# A nanobody against a Micrococcales cupin protein

The target is a cupin domain-containing protein from Micrococcales, and the sequence shown may be only one domain of it.

Target sequence: MLHALRMRSTFYCHAELGEPWALEMPAIADSISFHVVTSGICWLRLPDADPRELRAGDLALVPHGLGHDLASTENAAPGPRVDLLPQHYVTEQYSVLHHGGTGRAAQLICGVVSFDDPAARQLMRALPPVIFVGGDTVSAASSIRDTLRLMAGELSRPQPGGEAVATRLADILVVQAIRAWIASDLDAGAGWLGALQDERIGRAL

Starting nanobody: DVQLQASGGGSVQAGGSLRLSCVASQNISNIPVVGWYRQVPGSQRERVALIFAGSIEYAGSVEGRFTISRDNAKNSIYLQMNNLKPEDSAVYYCRAKNNFSYWGQGTQVTVSS

The site combines the target's helical residues Leu123, Ala126, Trp181 and Ile182 with loop residues Met1, Leu127 and Asp185. It is largely hydrophobic, with acid at one edge. All three of the nanobody's binding loops, CDR1 to CDR3, reach it. Numbering is sequential along each chain, not by an antibody scheme.

All structures and binding effects here are computed, and would need confirming by experiment. Each step swaps nanobody residues in the best design so far and is compared with that design.

## Step 1: Lys97Tyr

Lys97Tyr, in CDR3, is predicted to be deleterious. The lysine lies against the target's Trp181 and Ile182 and hydrogen-bonds to the Trp181 backbone. With tyrosine, no reliable binding arrangement emerges. A rigid ring probably cannot imitate a flexible chain with an amino tip.

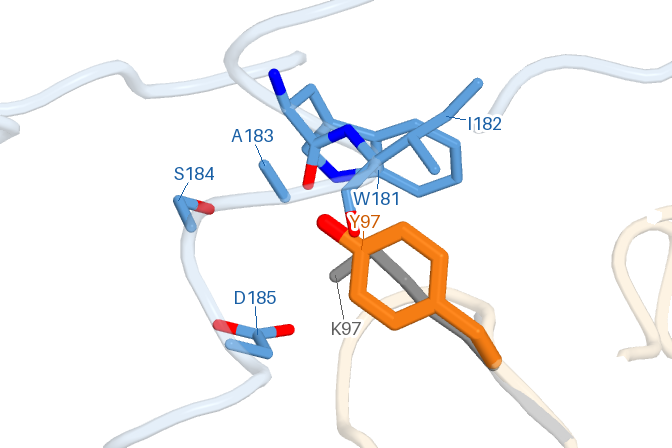
Lys97Tyr overlaid on the earlier pose near Trp181 and Ile182, with the old side chain gray, the new one orange and target residues blue. The close-ups each come from a single predicted structure, whose polar contacts are dashed; the discussion ignores those that don't recur across predictions.

## Step 2: Phe52Gln

The predicted effect of Phe52Gln, in CDR2, is negative. Phenylalanine rests among the target's Met1, Leu123, Leu127 and Ile182, whereas the glutamine variant cannot be placed with confidence. A polar amide seems ill suited to these oily neighbors.

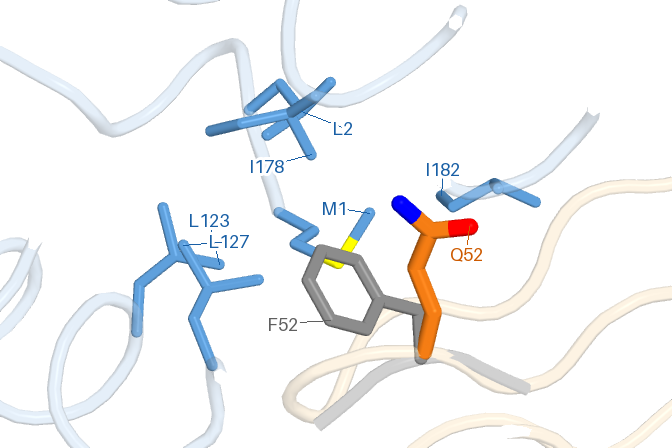
Phe52Gln overlaid on the earlier pose, among target Met1, Leu123, Leu127 and Ile182.

## Step 3: Ser55Arg

Ser55Arg, also in CDR2, is predicted to be deleterious. Serine touches the target's Met1; arginine leaves the pose uncertain, perhaps because it is too bulky beside the start of the target chain.

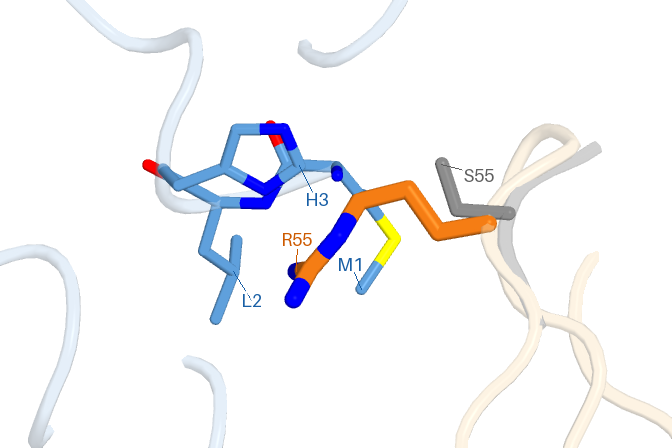
Ser55Arg overlaid on the earlier pose, beside target Met1, Leu2 and His3.

## Step 4: Arg95Asn

For Arg95Asn, in CDR3, the predicted effect is negative. Arginine hydrogen-bonds to the backbone of the target's Ile182. Asparagine, which yields no dependable pose, may be too short to reach it.

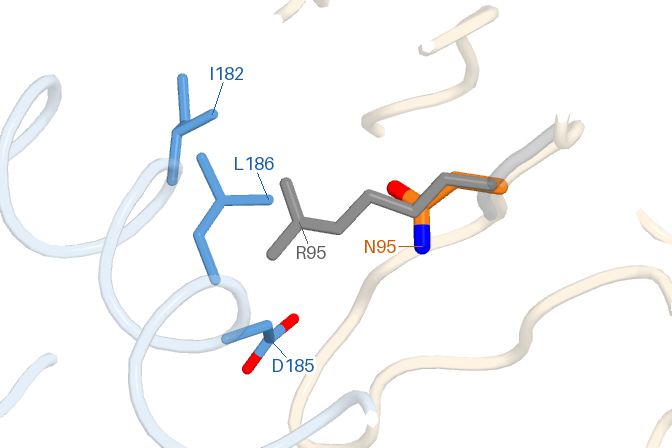
Arg95Asn with target Ile182, Asp185 and Leu186.

## Step 5: Pro32Trp

In CDR1, Pro32Trp is predicted to be deleterious. The compact proline sits against the target's Ala126, while the tryptophan variant has no clear placement. Crowding or an altered loop shape could be responsible.

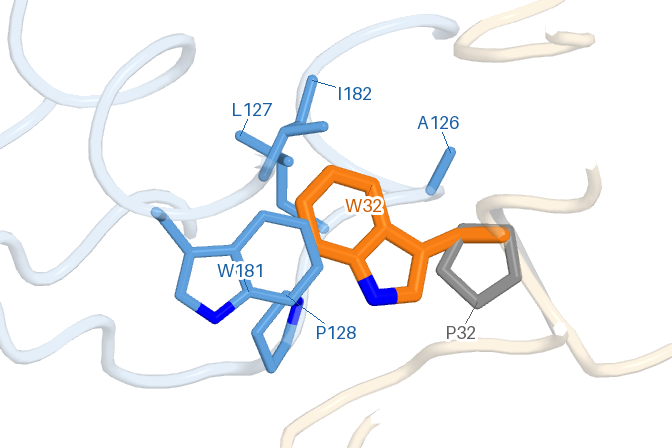
Pro32Trp overlaid on the earlier pose, near target Ala126, Leu127 and Pro128.

## Step 6: Ala53Tyr

Ala53Tyr, in CDR2, has a negative predicted effect. Alanine's methyl group meets the target's Leu123. With tyrosine the complex becomes uncertain, suggesting little room for a ring.

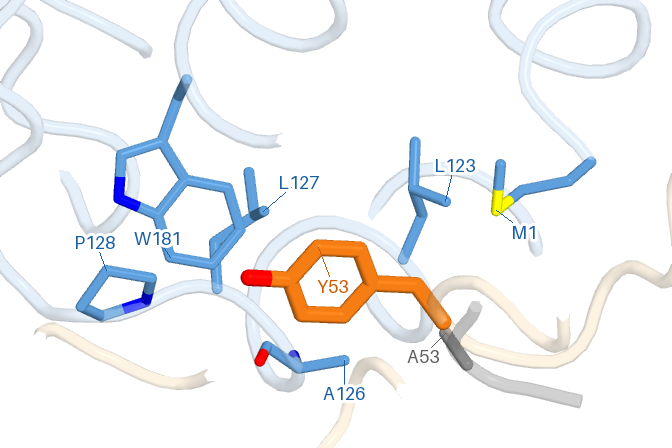
Ala53Tyr overlaid on the earlier pose, near target Leu123 and Ala126.

## Step 7: Lys97Ser

Lys97Ser is predicted to be deleterious. Serine, like tyrosine, gives no trustworthy pose. Lysine's combination of length and charge, covering the target's Trp181 and Ile182 while bonding to the backbone, appears to be what matters.

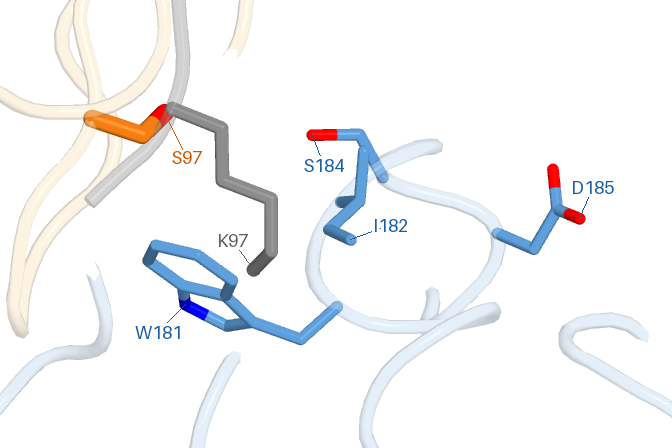
Lys97Ser with target Trp181, Ile182 and Ser184.

## Step 8: Phe52His

With Phe52His, the predicted effect is negative. Histidine keeps an aromatic ring, yet no convincing fit replaces phenylalanine's against the target's hydrophobic cluster. The smaller ring is probably too polar.

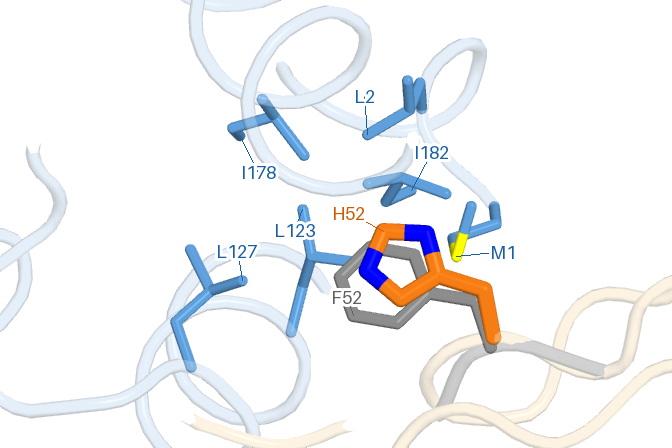
Phe52His overlaid on the earlier pose, among target Leu123, Leu127 and Ile182.

## Step 9: Phe52Asp + Phe100Thr

Together, Phe52Asp + Phe100Thr are predicted to be deleterious, and the pose is unresolved. Phe100, in CDR3, only grazed the target's Asp185, whereas Phe52 was surrounded by hydrophobic residues. Burying an acid there is the likelier problem, although this step cannot separate the swaps.

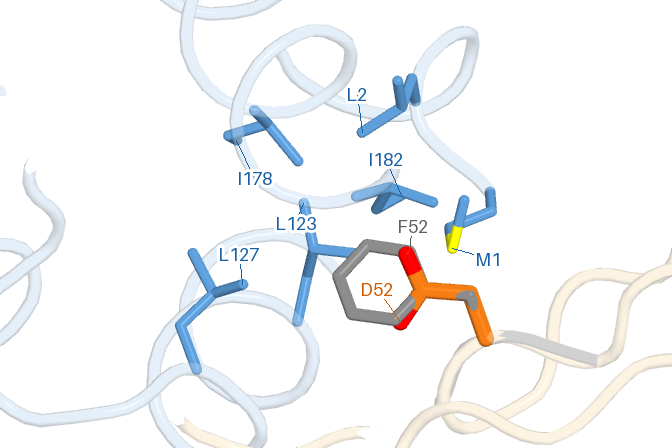
Phe52Asp overlaid on the earlier pose, among target Met1, Leu123, Leu127 and Ile182.

## Step 10: Phe100Arg

The predicted effect of Phe100Arg is strongly positive. Where phenylalanine brushed the target's Asp185, arginine brushes Asp187. The nanobody shifts: its Asn99 gains a hydrogen bond to the target's Trp181, and its Pro32 leaves Ala126. A positive charge plausibly suits this acidic loop, but such light contact hardly explains so large a gain. Arg100 is carried forward.

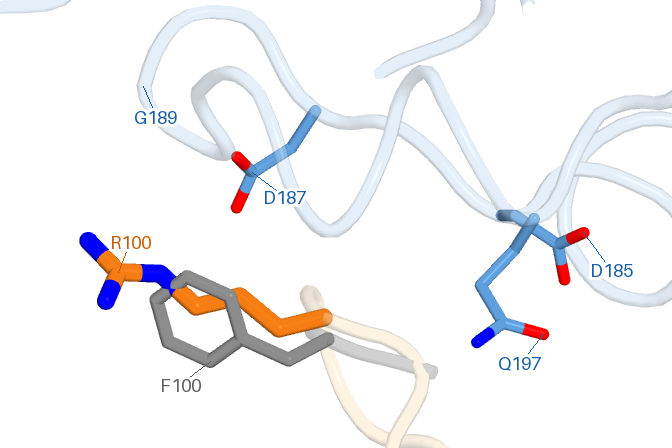
Phe100Arg with target Asp185, Asp187 and Gln197.

## Step 11: Asn98Tyr

Asn98Tyr, in CDR3, is predicted to be neutral. Asparagine scarcely reached the target's Trp181; tyrosine settles against Pro128 and Ile201. As the pose moves, nanobody Ser55 gains a hydrogen bond to the Met1 backbone, but Asn99 loses its bond to Trp181. The gains and loss may cancel, and the swap is not kept.

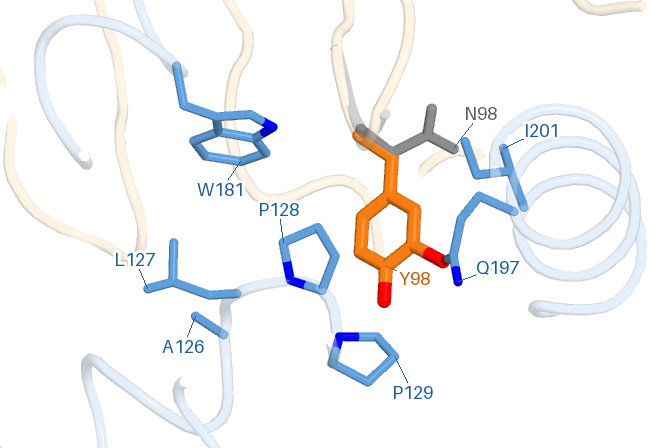
Asn98Tyr near target Pro128, Trp181 and Ile201, with the old binder overlaid on the new pose.

## Step 12: Asn99Thr

Asn99Thr, in CDR3, is likewise predicted to be neutral. Asparagine hydrogen-bonds to the target's Trp181 and the Val130 backbone, while threonine merely skims Leu186 and Asp187. The contacts do not explain why losing those bonds costs nothing apparent. Asn99 stays.

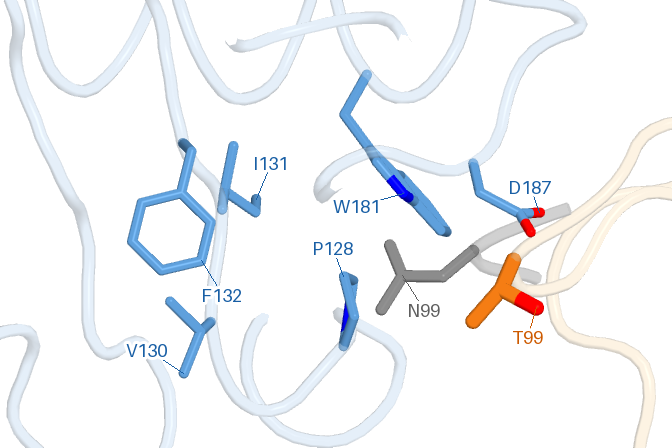
Asn99Thr with target Val130, Trp181 and Asp187.

## Step 13: Arg100Tyr

Arg100Tyr has a negative predicted effect. Tyrosine leans on the target's Ala188, replacing arginine's faint contact with Asp187. Arginine has now outperformed both aromatic residues here, which suggests that charge counts for more than ring surface.

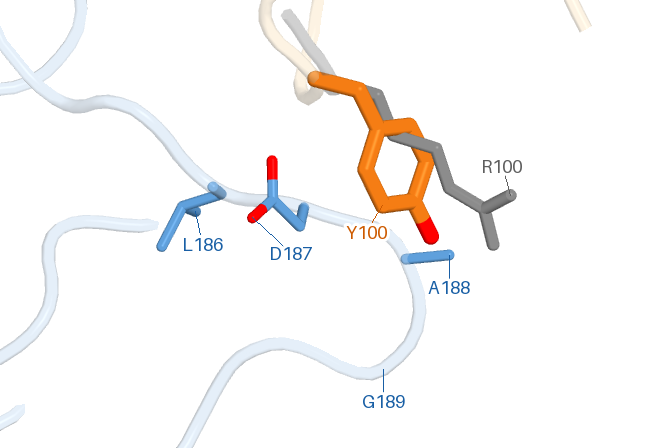
Arg100Tyr with target Asp187 and Ala188.

## Step 14: Asn98Tyr + Asn99Thr

Combined, Asn98Tyr + Asn99Thr are predicted to be beneficial. The asparagines' contacts with the target's Trp181 and Val130 give way to a broader set in a shifted pose. Tyr98 nestles against Leu127, Pro128, Leu196, Gln197 and Arg200, and its backbone hydrogen-bonds to Trp181 and Gln197. Thr99 meets Pro128 and Leu193, bonding to the Leu193 backbone and, through its own backbone, to Gln197.

Nanobody Val2 and Gln26 also reach the target's Ile201, and the Asn30 backbone bonds to Arg200. Since each swap was neutral alone, they appear to cooperate in seating the loop. Both are carried forward.

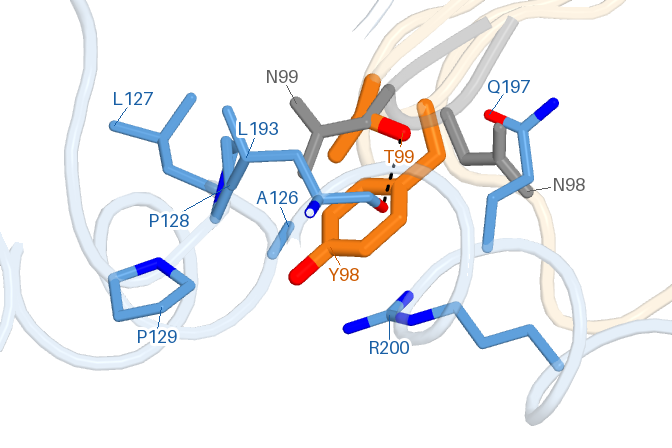
Asn98Tyr + Asn99Thr near target Pro128, Leu193, Gln197 and Arg200, with the old binder overlaid on the new pose.

## Step 15: Tyr98Gly

The predicted effect of Tyr98Gly is negative. Tyrosine's broad contact shrinks to a glancing touch on the target's Trp181. The pose moves, and nanobody Val2, Gln26 and Asn30 lose their links to Ile201 and Arg200. The ring seems to anchor the wider arrangement.

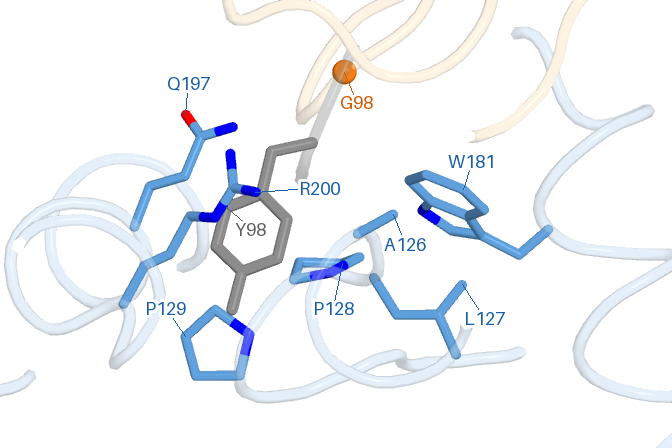
Tyr98Gly with target Pro128, Trp181, Gln197 and Arg200.

## Step 16: Asn30Tyr + Lys97Leu

Asn30Tyr + Lys97Leu is predicted to be strongly deleterious, and no credible pose remains. Asn30, in CDR1, lay against the target's Arg200, and Lys97 bonded to the backbones of Trp181 and Ser184. Leucine's side chain cannot make those bonds, in keeping with the other losses at position 97, but either swap could contribute.

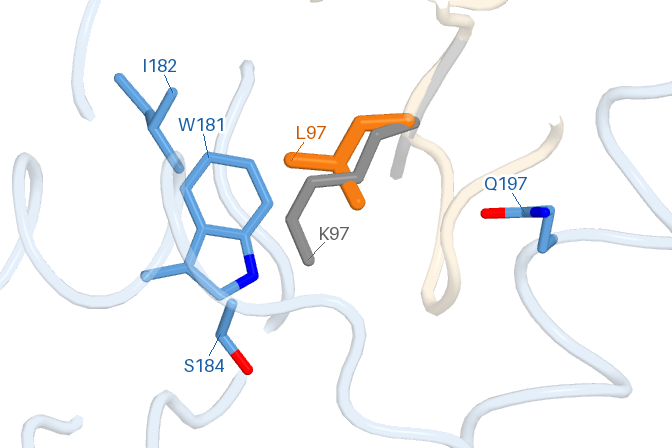
Lys97Leu overlaid on the earlier pose, near target Trp181, Ile182 and Ser184.

## Step 17: Asn30Ser + Thr99Asp

For Asn30Ser + Thr99Asp, the predicted effect is negative. Serine makes no lasting contact where asparagine met the target's Arg200. Aspartate still touches Leu193 but lacks threonine's hydrogen bonds and its contact with Pro128. Nanobody Val2 and Gln26 leave Ile201, and Phe52 leaves Trp181. An acid may be unwelcome beside leucine and proline, though neither swap is tested alone.

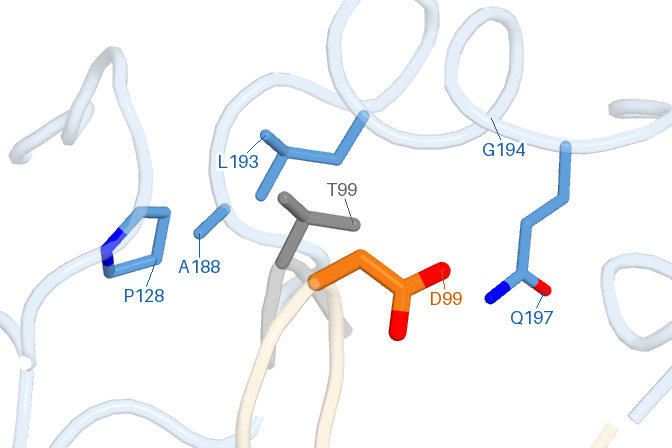
Thr99Asp with target Pro128, Leu193 and Gln197.

## Step 18: Glu57Asp

Glu57Asp, in CDR2, is predicted to be beneficial. Neither acid has a persistent contact with the target, so the effect is presumably indirect. Nanobody Phe52 gains contact with the target's Met1 and loses Ile178, Thr99 forms a backbone-to-backbone hydrogen bond with Ala188, and Arg100 settles against Asp187. The contacts do not reveal how the shorter side chain brings this about. Asp57 is kept.

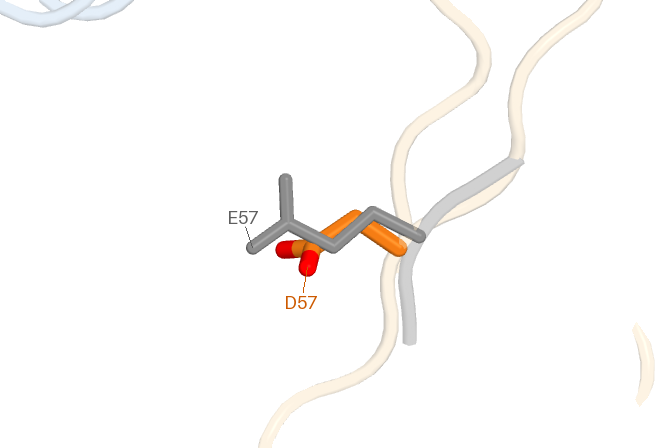
Glu57Asp, with no target residue close enough to be drawn.

## The resulting design

The best design overall carries Glu57Asp + Asn98Tyr + Asn99Thr + Phe100Arg. Its predicted binding is far better than that of the starting nanobody, and its interface is modelled with confidence.

Final sequence: DVQLQASGGGSVQAGGSLRLSCVASQNISNIPVVGWYRQVPGSQRERVALIFAGSIDYAGSVEGRFTISRDNAKNSIYLQMNNLKPEDSAVYYCRAKYTRSYWGQGTQVTVSS

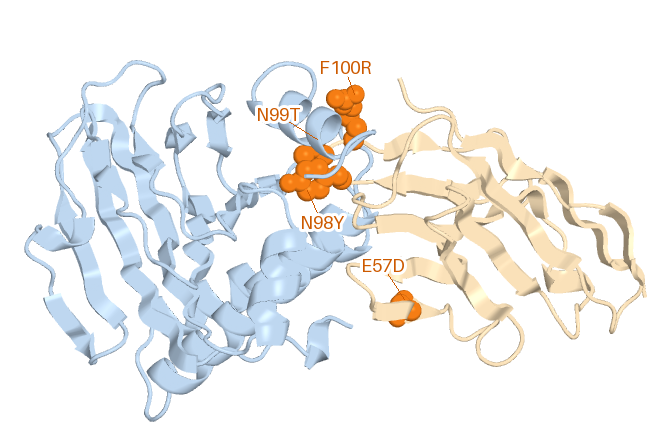
The whole final complex, with the target pale blue, the nanobody pale orange and the changed side chains as orange spheres.

## What the target wants from a binder

The predictions favor a hydrophobic ring at nanobody position 52, where phenylalanine covers the target's Met1, Leu2, Leu123, Leu127, Trp181 and Ile182. They also favor long, positive side chains in CDR3. Arg95 and Lys97 hydrogen-bond to the target backbone from Trp181 to Ser184. In the final model, Arg95 also forms a salt bridge with Asp185, and Arg100 with Asp187 and Asp198.

Tyr98 and Thr99 are favored as a pair, placing a ring and a small hydroxyl-bearing side chain against the target's Pro128 and the stretch from Leu193 to Arg200. This arrangement brings the nanobody's N-terminus and CDR1 up to Arg200 and Ile201. Aspartate is preferred to glutamate at position 57, without a clear structural reason.

The predictions argue against polar replacements for Phe52, bulky residues at 32, 53 and 55, giving up the basic residues at 95, 97 and 100, and removing the Tyr98 ring once Thr99 is present. An acid at 99 and swaps at 30 are also suspect, though they were tried only in combinations.